Interviewer: This site on a bacterial HobA family DNA replication regulator mixes exposed leucines and aromatic rings with aspartates and open backbone groups. A binder has to cover the oily parts without stranding the polar ones away from water.

The target sequence is: MQDFLSFVKDFIQKKGMLYSWLDSERFKISPLLSSRLSYLLDGKTFIVICDDERTWFEEYFLSLVNAKSARPLLPFFSLKGFKLDNYDKNEDLLDDVLDLAYPNGYIYIYFGKDSSKMAKLAKNRKDSLMFILDEEYDNSFCLKSSDEHLDIKLITIAQLINACLDAIIFAKVKI

The starting 64-residue minibinder is: SEEEFLREAGERFLEIVRKYGFSDRQVLRVARIFIAAYVNRYGADLAAVRRVIRRAIRQYRREQ

Modelled complex:
Amino acid sequence: MQDFLSFVKDFIQKKGMLYSWLDSERFKISPLLSSRLSYLLDGKTFIVICDDERTWFEEYFLSLVNAKSARPLLPFFSLKGFKLDNYDKNEDLLDDVLDLAYPNGYIYIYFGKDSSKMAKLAKNRKDSLMFILDEEYDNSFCLKSSDEHLDIKLITIAQLINACLDAIIFAKVKI
Amino acid sequence: SEEEFLREAGERFLEIVRKYGFSDRQVLRVARIFIAAYVNRYGADLAAVRRVIRRAIRQYRREQ
């Protein structure tokens, strides 16, 4: 089994120039990915959420992760099927419904603005994997909203995550 | 066991609908979410999940 940081480094180098920005970020992003994606082995479910401006990316990410029939479908789902009229009035309702649906546990994967309603959901859930615009936290990955290449960088992160999930499922990496 | 897993799931479903006092429409919507989650996430037998949920719904309606 390969070391996780080494796997991330090799992935970035194989992918060429589009991914090279991740090379300097690998020491920051690798621990976040290894600690959060390892929850897959604990039977946890991942709820993918984004701010309003990145619904295109939410759809891309979910399609990417479960596009191939060569590996088992992974427990990555959207929040769309869980909309009830009362969520705004009672924050505990959504948590209870998700705990009912996923008794082995769940965490969020969040991409977007720090100030969004979905960011608040992810922040309130312990160990959620967070990619936050314009704010730096110890337990999240920071991106810049002013980056003209932001959308491309999001796509490269999704591809990296998908490769990490493949490596985890097929026991190619130490977690 | 799968039988005990689904029995516990039915109990959790009933607990949630009681806690929030769901209307019939809300109960059916949560039931769809629950059935789909158990089949898709855990590979549960569809007919078995439906039986457990129908039992829980009947119990909830008796309490109303």

How do they meet?

Designer: The binder's first two helices and their connecting loop lie across a target helix and the loops nearby. Every structure and outcome here is computed, by predicting the complex and assessing its interface, and none is measured. Each design is a mutant of the best one so far, the incumbent.

Interviewer: What does p.Arg29Asp do, in helix 2?

Designer: Predicted binding is improved, making this the incumbent. Arginine hydrogen-bonds to the backbone of target Lys83 and rests on Leu84, whereas aspartate only grazes Leu84. Those contacts don't explain the gain, though a negative charge may sit better near that lysine.

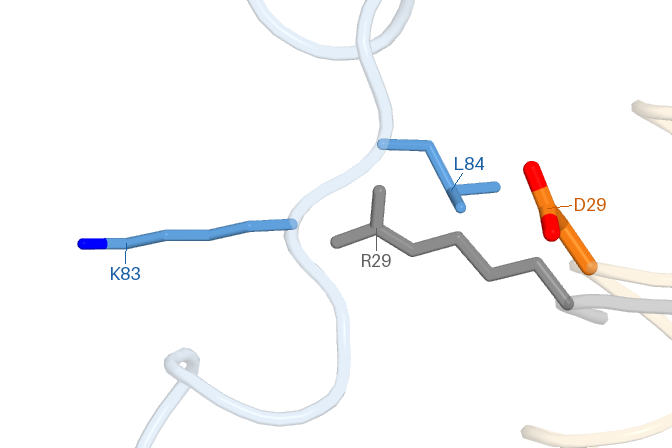
The mutation p.Arg29Asp beside target Lys83 and Leu84, with the old side chain gray, the new one orange and target residues blue. In every panel, a dashed line is a polar contact in that particular model; the discussion ignores those that don't recur across predictions.

Interviewer: And p.Lys19His/p.Tyr42Ser, one in each of those helices?

Designer: The predicted effect is strongly negative, so the incumbent stays. Binder Lys19 forms a salt bridge with target Asp96, and binder Tyr42 lies against target Tyr102 and Pro103. The mutant cannot be placed reliably on the target, and either mutation could be responsible.

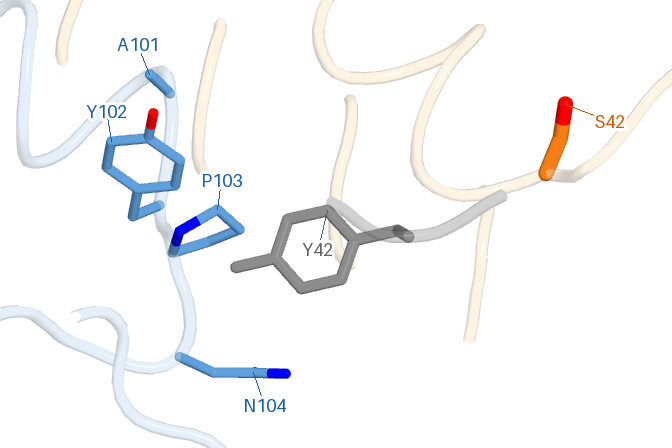
The p.Tyr42Ser site, with the variant laid onto the earlier design's pose, near target Tyr102, Pro103 and Asn104.

Interviewer: What about p.Arg12Ile/p.Ala37Ile?

Designer: It is expected to be a much weaker binder and is set aside. In helix 1, Arg12 touches target Pro103; in helix 2, Ala37 sits against target Ala101 and Tyr102. No dependable bound arrangement emerges with the isoleucines. Crowding at position 37 is plausible, but the pair doesn't isolate it.

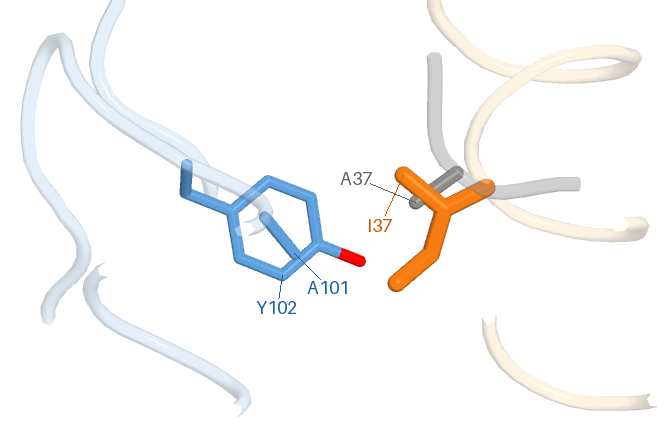
The p.Ala37Ile site with target Ala101 and Tyr102.

Interviewer: How does p.Ala37Lys fare alone?

Designer: Predicted binding is reduced, so alanine stays. Lysine keeps alanine's partners and reaches target Phe82, but neighboring contacts suffer: binder Ile33 leaves target Leu84, binder Tyr38 leaves target Ala101, and binder Arg41 loses its hydrogen bond to the target's Gly43 backbone. This suggests little spare room.

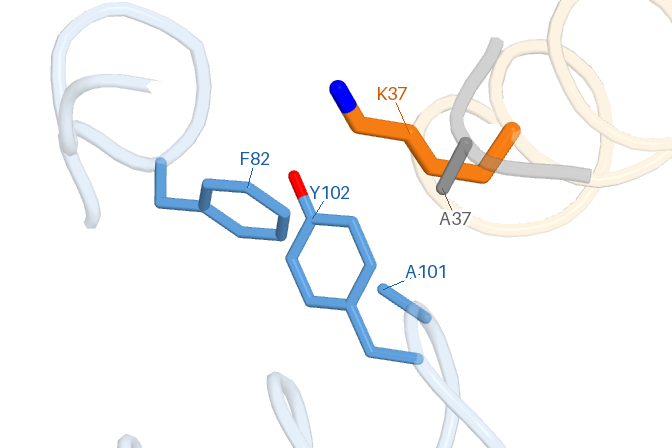
A view of p.Ala37Lys among target Phe82, Ala101 and Tyr102.

Interviewer: What happens with p.Val30Leu, also in helix 2?

Designer: Predicted binding is greatly improved, and the mutation is carried forward. Valine only skims target Leu84, Tyr87 and Leu100, while leucine settles against Val97 and Leu100. Its extra reach probably buries more of this hydrophobic patch, outweighing some packing lost farther along the binder helix.

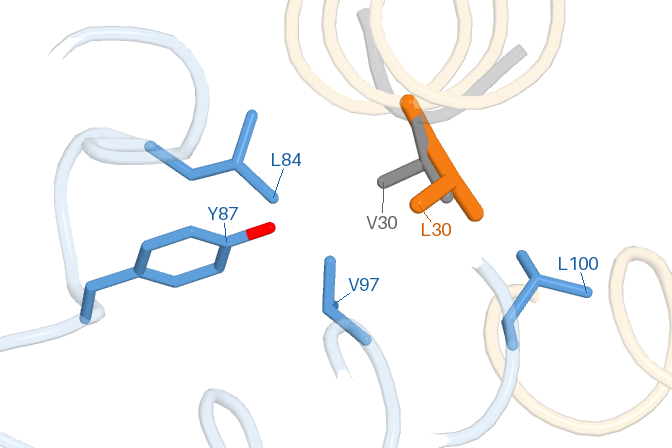
The p.Val30Leu site with target Leu84, Tyr87, Val97 and Leu100.

Interviewer: And p.Ile33Met, a turn along?

Designer: Predicted binding is essentially unchanged, and isoleucine stays. Isoleucine contacts target Phe82, Leu84 and Val97; methionine keeps Phe82 and exchanges the others for Leu100 and Ala101. It looks like an even trade of nonpolar contacts.

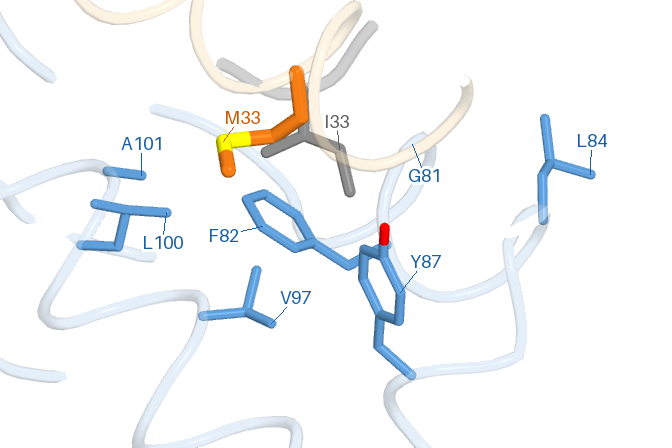
A view of p.Ile33Met among target Phe82, Leu84, Val97, Leu100 and Ala101.

Interviewer: What does p.Phe34Val do next door?

Designer: This design is expected to be a much stronger binder and becomes the incumbent. Both side chains touch target Leu100. With valine, binder Ala37, Tyr38 and Arg41 gain packing against target Tyr102, Ala101 and Thr45 respectively, although binder Tyr20 and Ile33 give up some contact. Removing the bulky ring may let helix 2 seat better.

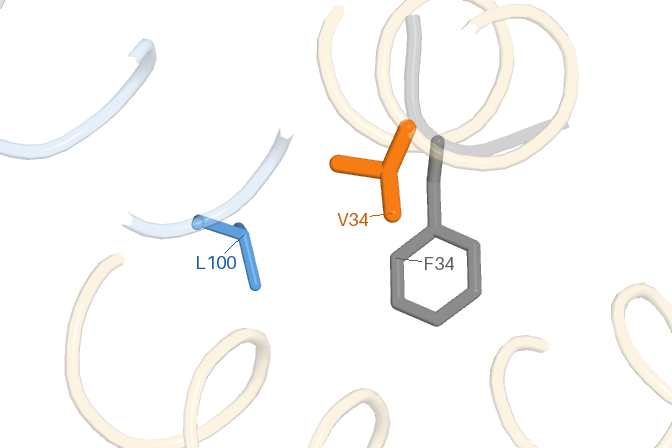
The p.Phe34Val site beside target Leu100.

Interviewer: How about p.Tyr20Asn/p.Tyr42Phe?

Designer: Predicted binding is sharply reduced, and neither is kept. In helix 1, Tyr20 covers target Asn90, Leu93 and Asp96 and hydrogen-bonds to that aspartate; asparagine hardly reaches the surface. At binder position 42, phenylalanine retains target Pro103 but loses Tyr102 and Asn104, including a hydrogen bond to the latter's backbone. Both mutations remove packing and polar contacts, so the cost can't be apportioned.

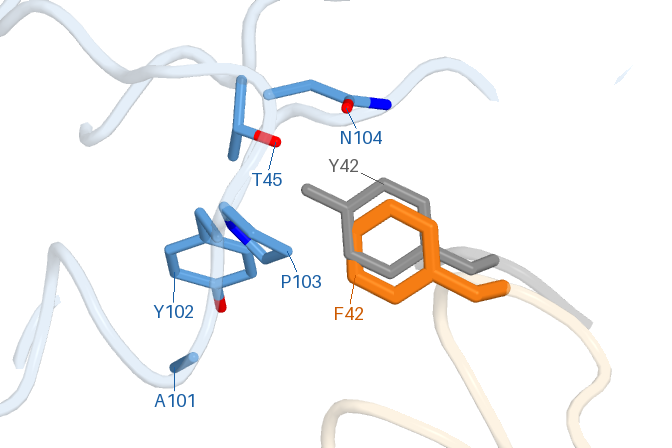
A view of p.Tyr42Phe with target Tyr102, Pro103 and Asn104.

Interviewer: And p.Arg41Trp, in helix 2?

Designer: The predicted effect is large and negative, so arginine remains. It hydrogen-bonds to target Thr45 and the backbone of Gly43 and Lys44, while lying against Pro75, Phe77 and Tyr102. Tryptophan touches target Leu73, Leu74 and Phe77 but makes none of those bonds. Hydrophobic bulk apparently cannot replace a flexible chain tipped with hydrogen-bond donors.

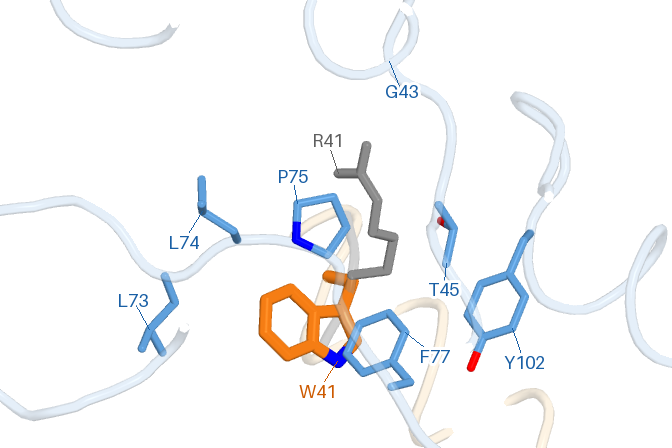
The p.Arg41Trp site among target Gly43, Thr45, Leu73, Leu74, Pro75, Phe77 and Tyr102.

Interviewer: What comes of p.Ile16Val/p.Tyr38Lys?

Designer: Predicted binding is improved, and both join the incumbent. In helix 1, valine keeps isoleucine's contact with target Leu100 and drops Asp96. In helix 2, lysine gives up tyrosine's packing on target Pro103 but hydrogen-bonds to the backbone of Ala101 as well as Leu100. An amino group suits the free carbonyls at a helix end, though neither mutation can be credited alone.

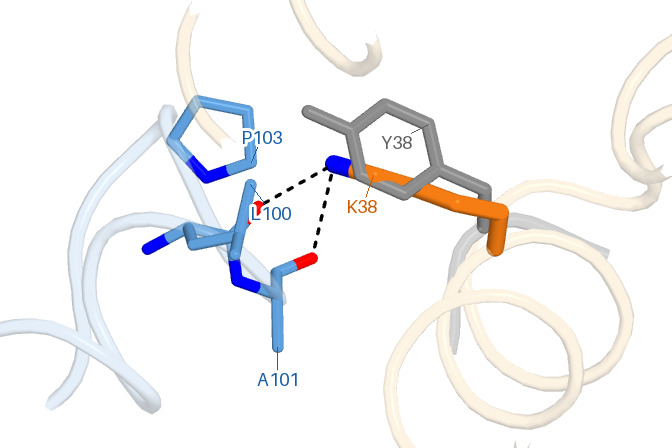
A view of p.Tyr38Lys with target Leu100, Ala101 and Pro103.

Interviewer: What about p.Arg32Ala, in helix 2?

Designer: It is expected to be a far weaker binder, so the incumbent holds. Arginine only brushes target Gly81 and Lys83, and alanine has no consistent partner, which hardly explains the drop. The effect may be indirect: amid other shifts, binder Phe5, Phe22 and Gln26 lose contacts with target Pro103, Leu84 and Asp85 respectively.

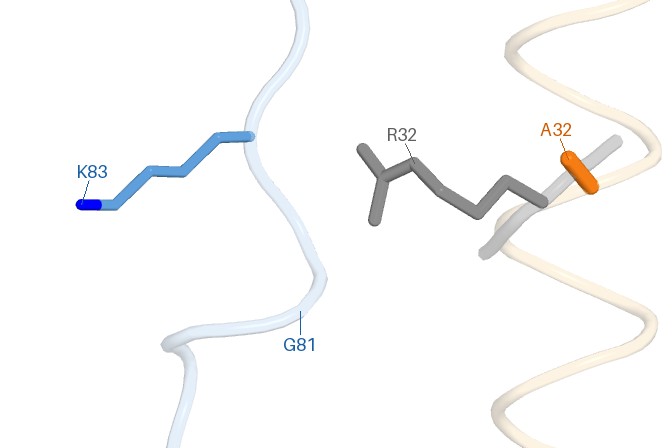
The p.Arg32Ala site near target Gly81 and Lys83.

Interviewer: And p.Asn40Ile, in the same helix?

Designer: The predicted effect is about neutral, and asparagine stays. Isoleucine rests on target Phe77, which asparagine scarcely reaches. However, binder Arg41 loses packing on target Thr45 and binder Tyr42 loses its hydrogen bond to target Asn104, perhaps cancelling the gain.

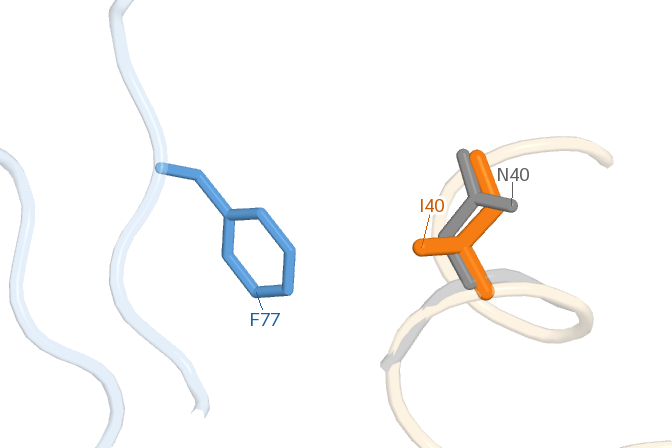
A view of p.Asn40Ile beside target Phe77.

Interviewer: How does p.Tyr20Lys fare?

Designer: Predicted binding is greatly reduced, and tyrosine is retained. Lysine could in principle pair with target Asp96, but the modelled complex is too uncertain to assign contacts. As with asparagine, the likely problem is losing a side chain that both covers target Leu93 and hydrogen-bonds to Asp96.

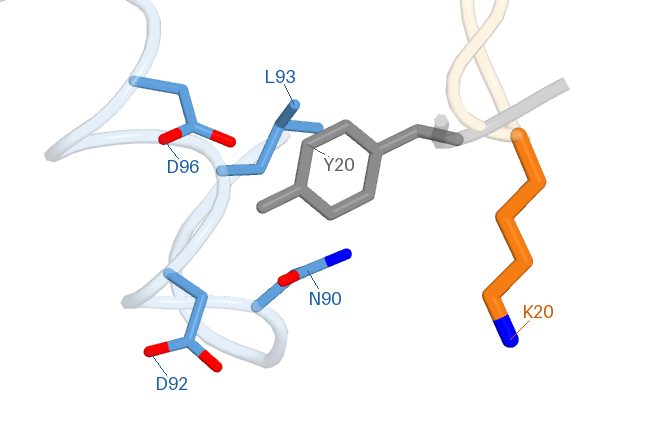
The p.Tyr20Lys site with target Asn90, Asp92, Leu93 and Asp96.

Interviewer: And its neighbor, p.Lys19Arg?

Designer: Predicted binding is effectively unchanged, so lysine stays. Both form the salt bridge to target Asp96, suggesting that either positive side chain serves.

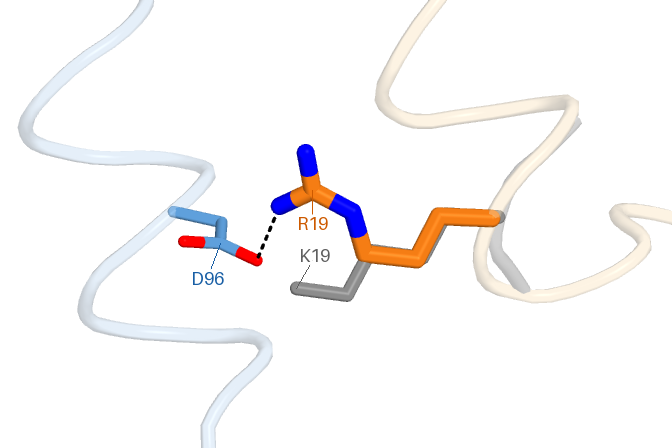
A view of p.Lys19Arg beside target Asp96.

Interviewer: What does p.Phe22Asp do, in the connecting loop?

Designer: The predicted effect is negative, and the mutation is dropped. Phenylalanine lies against target Leu84, Asn86 and Leu93, while aspartate just grazes Asn90. Binder Gln26 also loses target Asp85 and Asn86, and binder Leu30 loses target Val97. A small charged group is probably a poor cover for the target's leucines.

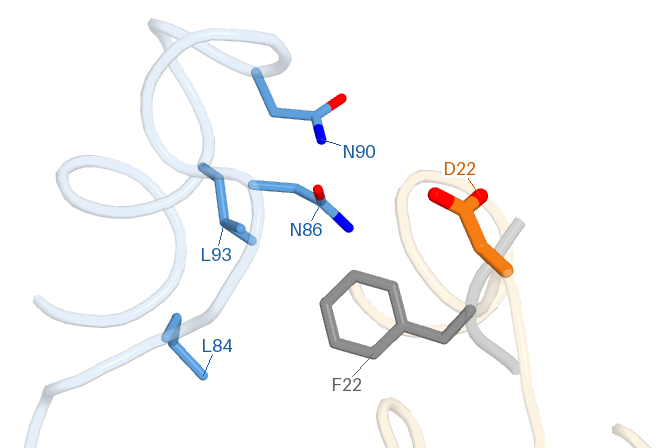
The p.Phe22Asp site among target Leu84, Asn86, Asn90 and Leu93.

Interviewer: How about p.Leu30Met?

Designer: This is expected to be a weaker binder, so leucine stays. Methionine keeps target Leu100 but loses Val97. Taken with valine, that suggests shape matters here: leucine alone of the three packs against both.

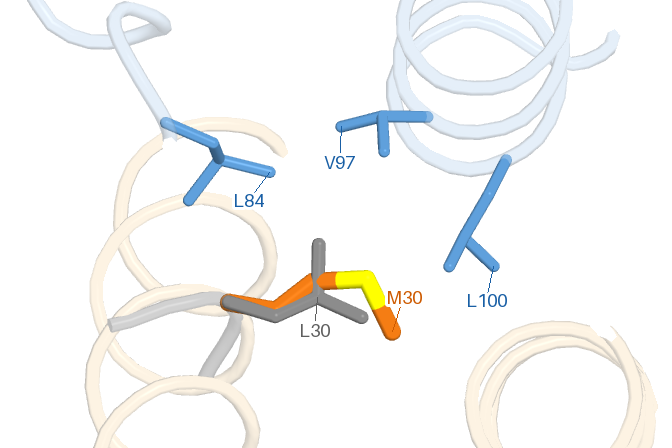
A view of p.Leu30Met with target Leu84, Val97 and Leu100.

Interviewer: And p.Phe5Pro, early in helix 1?

Designer: Predicted binding is roughly unchanged, and the incumbent stands. Phenylalanine touches target Pro103, whereas proline makes no lasting contact. That interaction seems dispensable, and proline is often less disruptive near the start of a helix than in its middle.

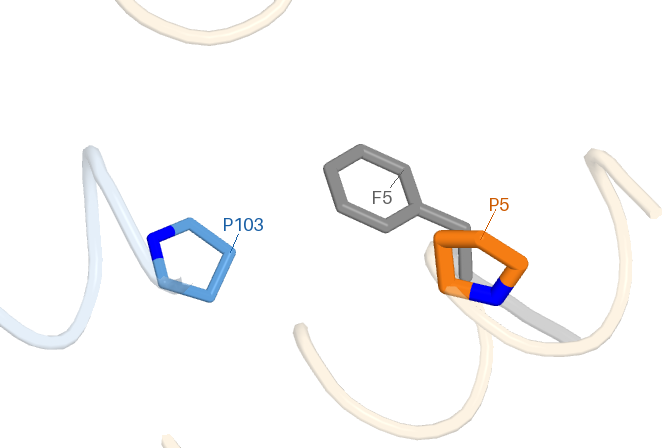
The p.Phe5Pro site near target Pro103.

Interviewer: Which design is best overall?

Designer: The one carrying p.Ile16Val/p.Arg29Asp/p.Val30Leu/p.Phe34Val/p.Tyr38Lys. It is expected to be a much stronger binder than the start, and its interface is predicted with confidence.

Its sequence is: SEEEFLREAGERFLEVVRKYGFSDRQVLDLARIVIAAKVNRYGADLAAVRRVIRRAIRQYRREQ

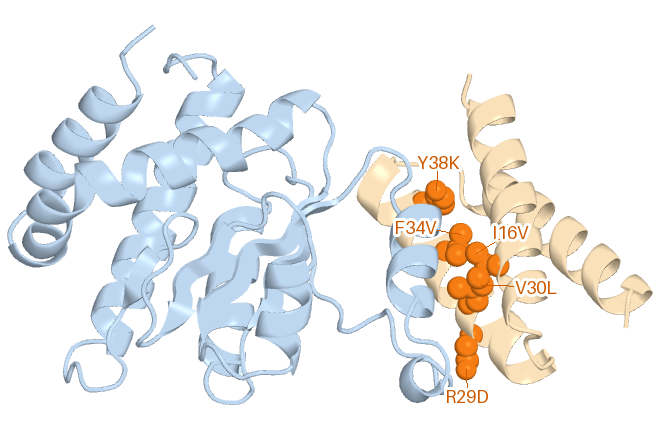
The whole complex, with the target pale blue, the binder pale orange and side chains that differ from the start as orange spheres.

Interviewer: What does this target want from a binder?

Designer: The predictions favor a hydrophobic center with carefully sized side chains. On the binder, that means leucine at 30 against target Val97 and Leu100, valine over phenylalanine at 34, isoleucine or methionine at 33, a small residue at 37, and phenylalanine at 22 over target Leu84 and Leu93.

Around it, they favor residues that both pack and hydrogen-bond: binder Tyr20 at target Leu93 and Asp96, and binder Arg41 at target Gly43 and Thr45. They also prefer aspartate to arginine at binder position 29, arginine to alanine at 32, and Val16 together with Lys38. Lysine or arginine serves at 19, and keeping Tyr42 is prudent, although its contribution is never isolated.

They argue against lysine at binder positions 20 or 37, aspartate at 22, methionine at 30 and tryptophan at 41. Added contact is not enough by itself, particularly when neighboring residues lose theirs.